# Designing a minibinder against SufBD

The target is the SufBD protein from Oscillospiraceae.

Target sequence: MRGRAMTPVTQPELARLLEGLRDRNAAEGYACLKQLLAESGRTAAVYPHWDALIALTEEESAYLRARGLLLLAANARWDTENRLDRDLERLLAHLTDKKPTVARQFLAALPQVAQARPDLAPRIRQALLCADTSAYPDSTRPLVEKDLRAALNALQTPAG

Starting minibinder: MFMSKEETVDHLKDIVEFYGKSNKKLILKAGFDMGEDFADDGDEKEIKEMEKFIKKALKELIK

Here is the predicted structure of the unmutated complex.
Amino acid sequence: MRGRAMTPVTQPELARLLEGLRDRNAAEGYACLKQLLAESGRTAAVYPHWDALIALTEEESAYLRARGLLLLAANARWDTENRLDRDLERLLAHLTDKKPTVARQFLAALPQVAQARPDLAPRIRQALLCADTSAYPDSTRPLVEKDLRAALNALQTPAG
Amino acid sequence: MFMSKEETVDHLKDIVEFYGKSNKKLILKAGFDMGEDFADDGDEKEIKEMEKFIKKALKELIK
């Protein structure tokens, strides 16, 4: 177990996984996301691709935006180059992403960003408090509002 | 391009948990609106298949 956990993903495999996030086969795309998230929990191998992940968050596809946001959040623990300092505001705009399901996924991931970067937690908390969900449909707005409250509560407990 | 069926079911479970199984109309509307969030790249056939899947999955979840 230790040996496998210490073995890094090769660069060709990492490139395949990153390209695979765009696979037309949704099951394959999700499998690539899960593998990239697992790697991000073990090593910093994905972190150098930060700008490529940022580009995903700007895609017209809601599916790609959500994947970029999830991977960026998972790599906040590796942010030794302080890339979040540059990009935080553009990421926080997705708290009110035009698609509520993207906003919900980012909200669920956001506490791990605050845990990895406690110095940014006040800015994250302010954005959560100011998020305006009034444009979301009645069917999904309450779900986003529940997630906002959950994220605010999670920021009050810094270790977890 | 759509979410995988696995991702879709996970989102639908959360919707059912939030509204409660008795709120079937709200659950169905929220489920279809969630599906529409990810219909950007889908053609008509893929969209109809996802809608059928969402309806079937929700029926199982609210039994």

Every structure here is a prediction, and effects on binding are judged from those models rather than measured.

## The helices facing the target's Ser139 and Leu143

Looking at binder Lys29 to Pro, the predicted binding verdict is strongly unfavorable. Lys29 sits in the second helix and rests against target Ser139, whereas the mutant cannot be placed on the target with confidence. Proline lacks a backbone amide hydrogen and probably distorts the helix.

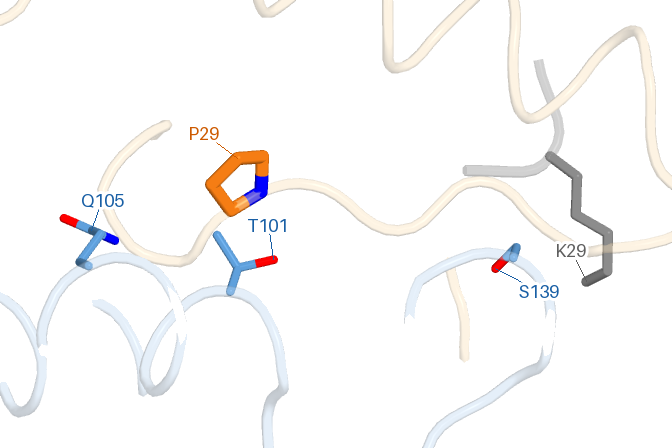
Lys29 to Pro, laid onto the earlier pose near target Thr101, Gln105 and Ser139, with the old side chain gray, the new one orange and target residues blue. Dashes in these pictures mark polar contacts in a single prediction; only those that persist from model to model count as bonds in the text.

In the computational screen, binder Phe18 to Val is predicted to weaken binding greatly. From the first helix, the ring covers target Pro142, Leu143 and Lys146, while valine reaches only the last two. The binder also shifts: its N-terminus finds new contacts, but its Glu6 loses target Tyr30 and Lys34. A small branched side chain seems a poor substitute for the broad ring.

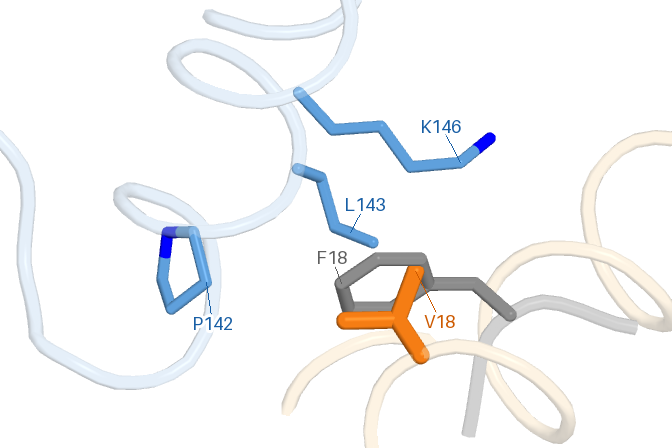
Phe18 to Val, with target Pro142, Leu143 and Lys146.

## The N-terminal end and the target's Tyr30

Binder Phe2 to Lys is evaluated for its effect on binding, and the predicted call is neutral. This loop phenylalanine only grazes target Ala26 and Tyr63. Lysine lies against Tyr63 without any clear benefit, so the ring appears dispensable. The starting design stays in place.

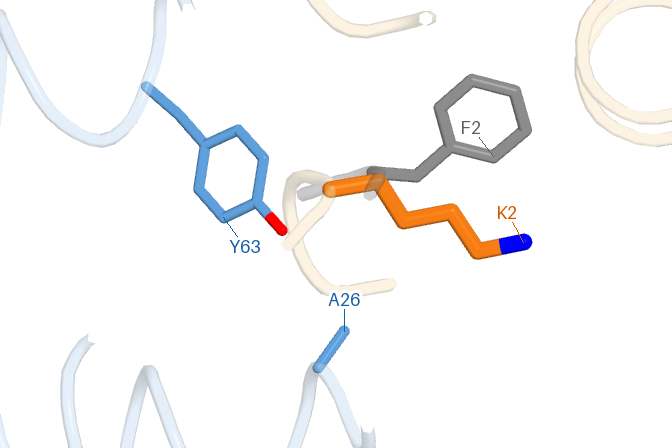
Phe2 to Lys, with target Ala26 and Tyr63.

For binder Glu6 to Ser, the modelled verdict is unfavorable. The glutamate, early in the first helix, leans on target Tyr30 and forms a salt bridge with Lys34. Serine, short and uncharged, makes no bridge and hardly reaches the tyrosine, and either loss could matter.

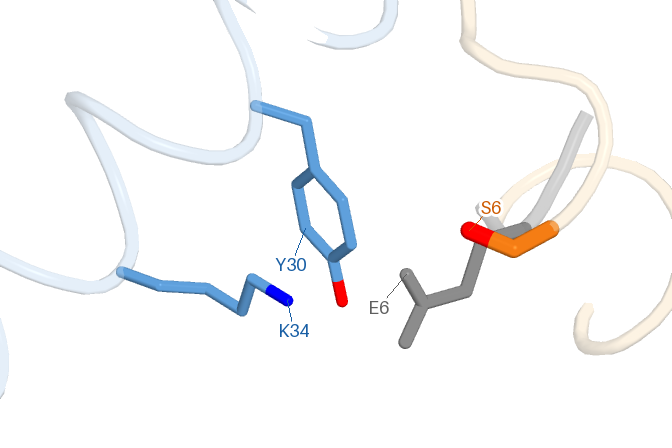
Glu6 to Ser, with target Tyr30 and Lys34.

Next door, binder Glu7 to Met is predicted to weaken binding sharply. Both side chains pack against target Tyr30, but only glutamate pairs with Arg67. Since the packing survives, the charge is probably what counts.

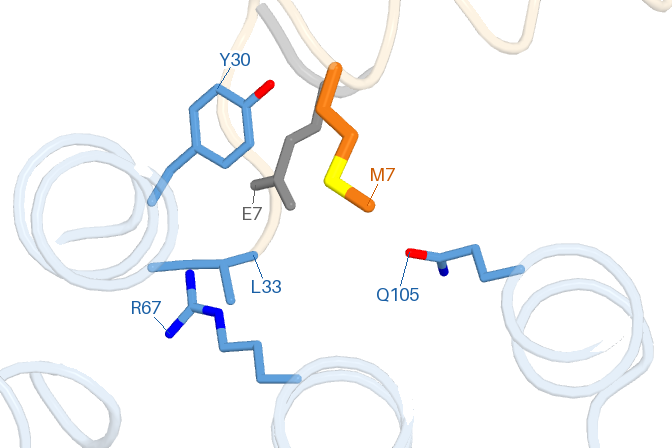
Glu7 to Met, with target Tyr30, Leu33, Arg67 and Gln105.

## The first helix at the target's Pro142 and Ser139

When binder Phe18 to Ile is evaluated, the computed call is strongly unfavorable. Isoleucine keeps all three of the ring's partners, target Pro142, Leu143 and Lys146, yet the binder shifts and its Glu6 again loses Tyr30 and Lys34. Taken with valine, this suggests that shape matters beyond hydrophobicity. Both replacements also branch at the beta carbon, which helices accommodate less readily.

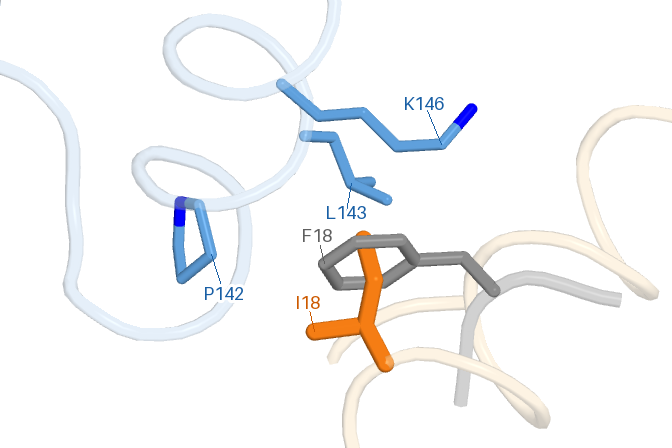
Phe18 to Ile, with target Pro142, Leu143 and Lys146.

Looking at binder Tyr19 to Ile, the predicted verdict is again strongly unfavorable. Tyrosine hydrogen-bonds to the backbone of target Ser139, while isoleucine has no hydroxyl and holds no stable contact with the target. New polar contacts elsewhere, to target Tyr63 and Lys99, apparently cannot compensate.

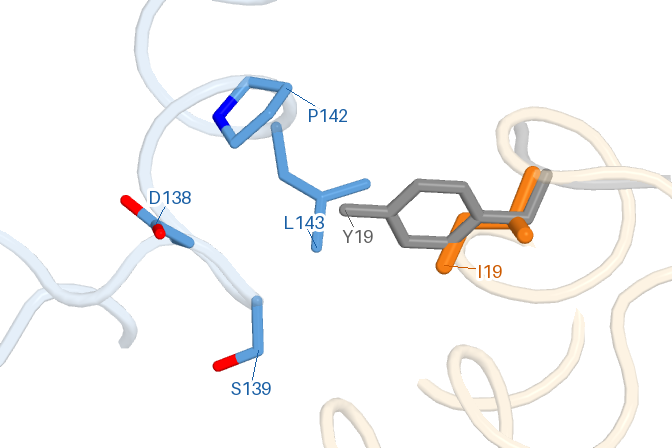
Tyr19 to Ile, with target Asp138, Ser139, Pro142 and Leu143.

## The N-terminal loop at the target's Ala26 and Tyr63

The screen predicts that binder Phe2 to Glu weakens binding. In place of the ring's glancing contacts, the new residue's backbone hydrogen-bonds to target Tyr63. Farther away, binder Met34 gains a contact with target Thr140, but binder Asp37 loses a hydrogen bond to Thr101, which may be part of the cost.

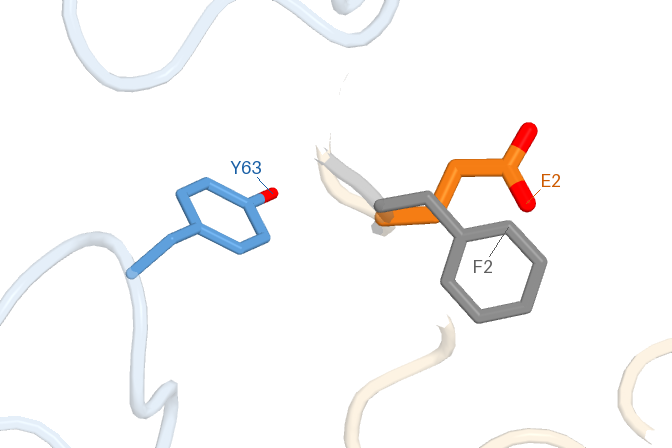
Phe2 to Glu, with target Tyr63.

Binder Ser4 to Ala is evaluated next, and the predicted call is favorable. Both residues sit against target Ala26 and Tyr30, and in the mutant, binder Tyr19 also packs against target Leu143. A methyl group plausibly suits this largely nonpolar spot better than a hydroxyl with no evident partner on the target. This mutant becomes the best design so far, and Ala4 is carried forward.

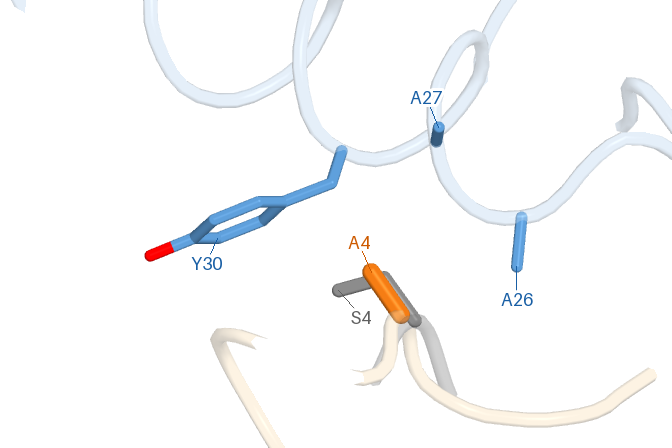
Ser4 to Ala, with target Ala26, Ala27 and Tyr30.

On that background, the modelled verdict for binder Phe2 to Asn is strongly unfavorable. Asparagine only brushes target Ala26, giving up the light touch on Tyr63, and binder Asp37 comes away from target Pro100. These small changes do not explain so large a drop, especially as lysine is tolerated here.

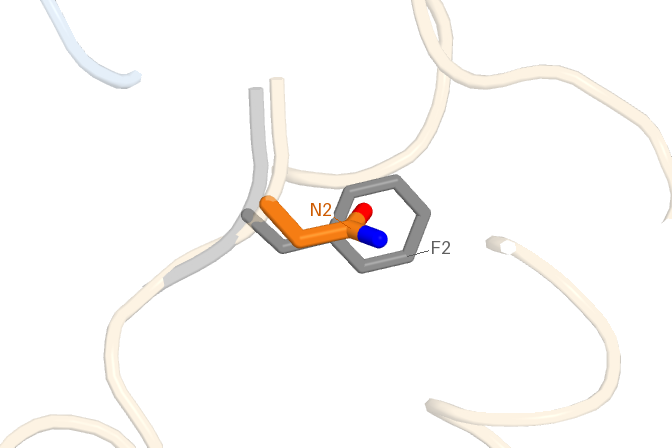
Phe2 to Asn, with no target residue close enough to draw.

Binder Met3 to Leu is predicted to strengthen binding. Both side chains rest on target Tyr63, so the contacts offer no clear reason, though the less flexible leucine may settle more readily against the ring. Binder Asp37 loses target Pro100 here too, so that contact seems expendable. Leu3 joins Ala4 in the best design so far.

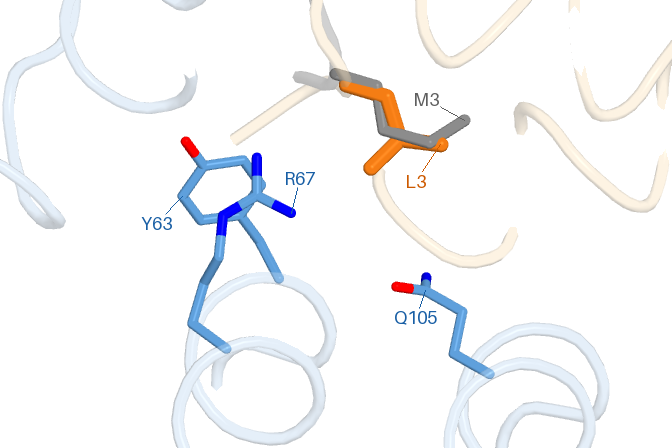
Met3 to Leu, with target Tyr63, Arg67 and Gln105.

## The second helix near the target's Lys99

On evaluating binder Glu36 to Asp, the computed call is neutral. Both acids barely reach target Lys99, so shortening this peripheral side chain probably has little to disturb. Glu36 stays.

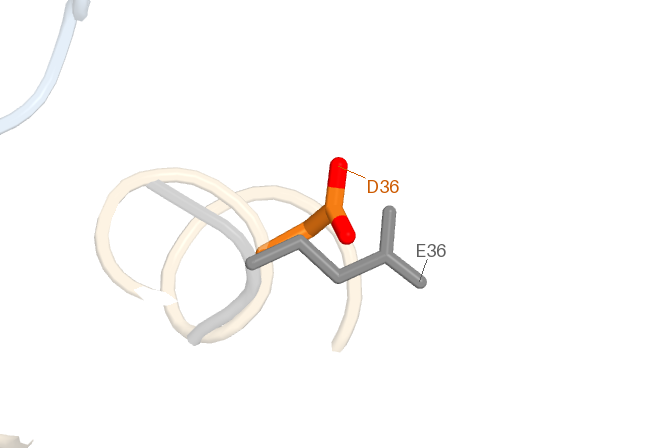
Glu36 to Asp, with no target residue close enough to draw.

## Around the target's Tyr63, Tyr30 and Ser139

Looking at binder Leu3 to Val, the predicted verdict is strongly unfavorable. Valine still touches target Tyr63, but binder Met1 loses Arg22 and Tyr63, and binder Phe38 loses Ala62. Fresh contacts from binder Phe2 and Asp40 do not make up for this. The longer reach of leucine or methionine may be needed to seat the surrounding residues.

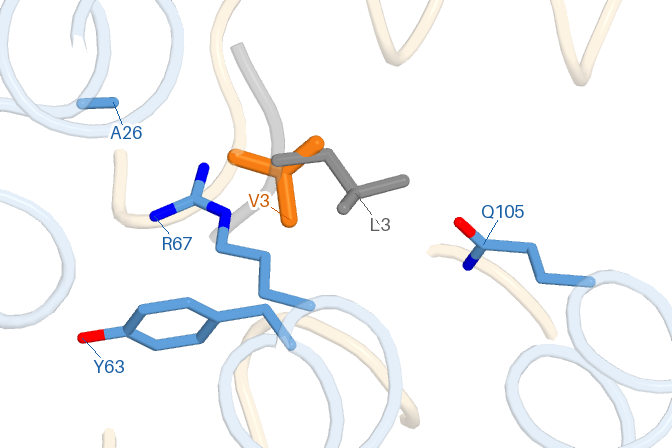
Leu3 to Val, with target Ala26, Tyr63, Arg67 and Gln105.

In the screen, binder Glu6 to Asp is predicted to leave binding about unchanged. Aspartate loses the salt bridge to target Lys34 but still packs against Tyr30. That puts the serine mutant in perspective: the bridge itself seems optional, and the tyrosine contact, perhaps with a nearby negative charge, matters more. Glu6 is retained.

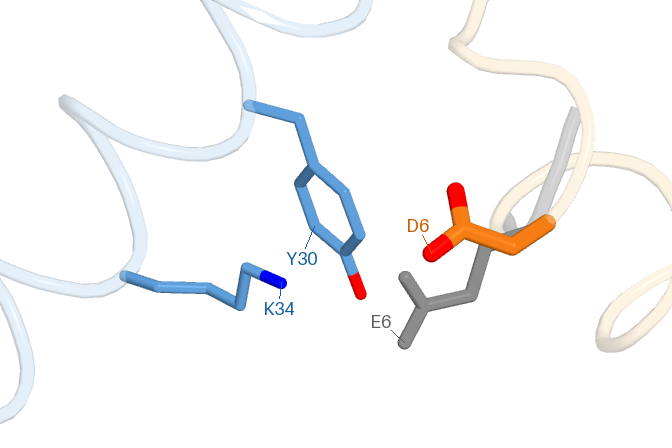
Glu6 to Asp, with target Tyr30 and Lys34.

For binder Lys29 to Arg, the modelled call is neutral, and lysine stays. Either long, basic side chain lies against target Ser139. This fits the idea that proline's problem lies in the backbone rather than in any strict need for lysine.

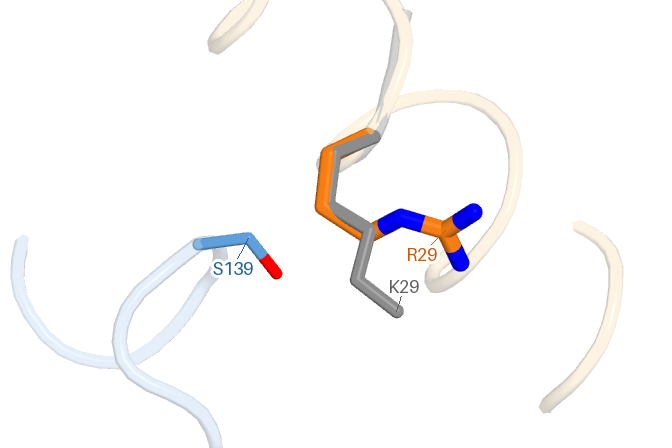
Lys29 to Arg, with target Ser139.

Looking at binder Met1 to Tyr, the predicted verdict is neutral. Methionine touches target Arg22, Arg24 and Tyr63. Tyrosine keeps these, adds Ser61 and Leu64, and hydrogen-bonds to the Arg22 backbone, while binder His11 gains a hydrogen bond to target Gln105. The extra contacts bring no clear gain, perhaps because ordering a mobile chain end has its own cost. The mutation is not kept.

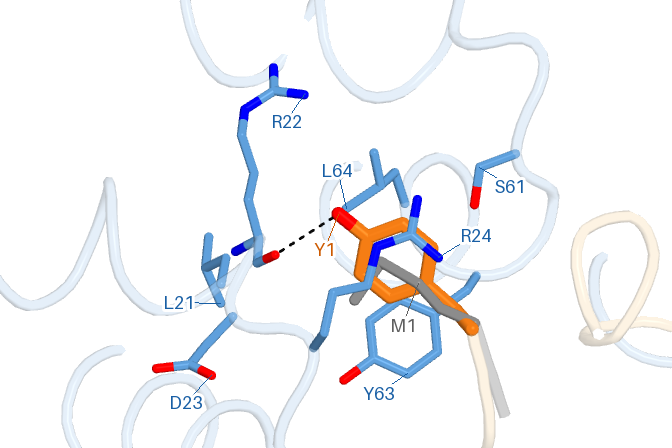
Met1 to Tyr, with target Arg22, Arg24, Ser61, Tyr63 and Leu64 among the residues drawn.

## What the target wants from a binder

The best design overall carries two mutations, Met3 to Leu and Ser4 to Ala. It is predicted to bind far better than the start, with a confidently modelled interface.

Its sequence: MFLAKEETVDHLKDIVEFYGKSNKKLILKAGFDMGEDFADDGDEKEIKEMEKFIKKALKELIK

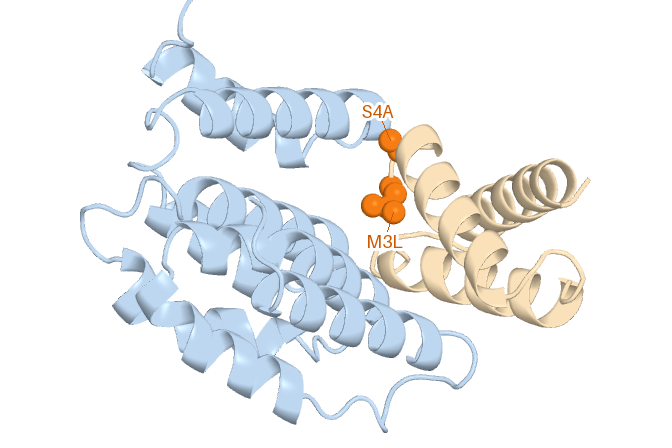
The whole final complex, with the target pale blue, the binder pale orange and the side chains of Leu3 and Ala4 as orange spheres.

At the binder's N-terminal end, the predictions favor leucine at position 3 against target Tyr63, and a small nonpolar alanine at position 4 against Ala26 and Tyr30. In the first helix, they favor an acid at position 6 that reaches target Tyr30, and glutamate at position 7 to pair with Arg67. Farther along, they favor two aromatics: binder Phe18 over target Pro142, Leu143 and Lys146, and binder Tyr19 bonding to the Ser139 backbone.

The model also pairs binder Asp14 with target Arg104 and Lys146, Asp33 with Ser139, Asp37 with Thr101, Asp40 with Lys99, and Asp41 with Arg24, while binder Phe38 covers target Ala62, Tyr63 and Thr101. These positions remain untested, but they suggest that acids suit the target's basic and polar groups.

The predictions allow tyrosine at binder position 1, lysine at 2, arginine at 29 and aspartate at 36, without rewarding them. They disfavor proline in the second helix at 29, the beta-branched replacements tried at 3, 18 and 19, the uncharged replacements tried at 6 and 7, and glutamate or asparagine at 2.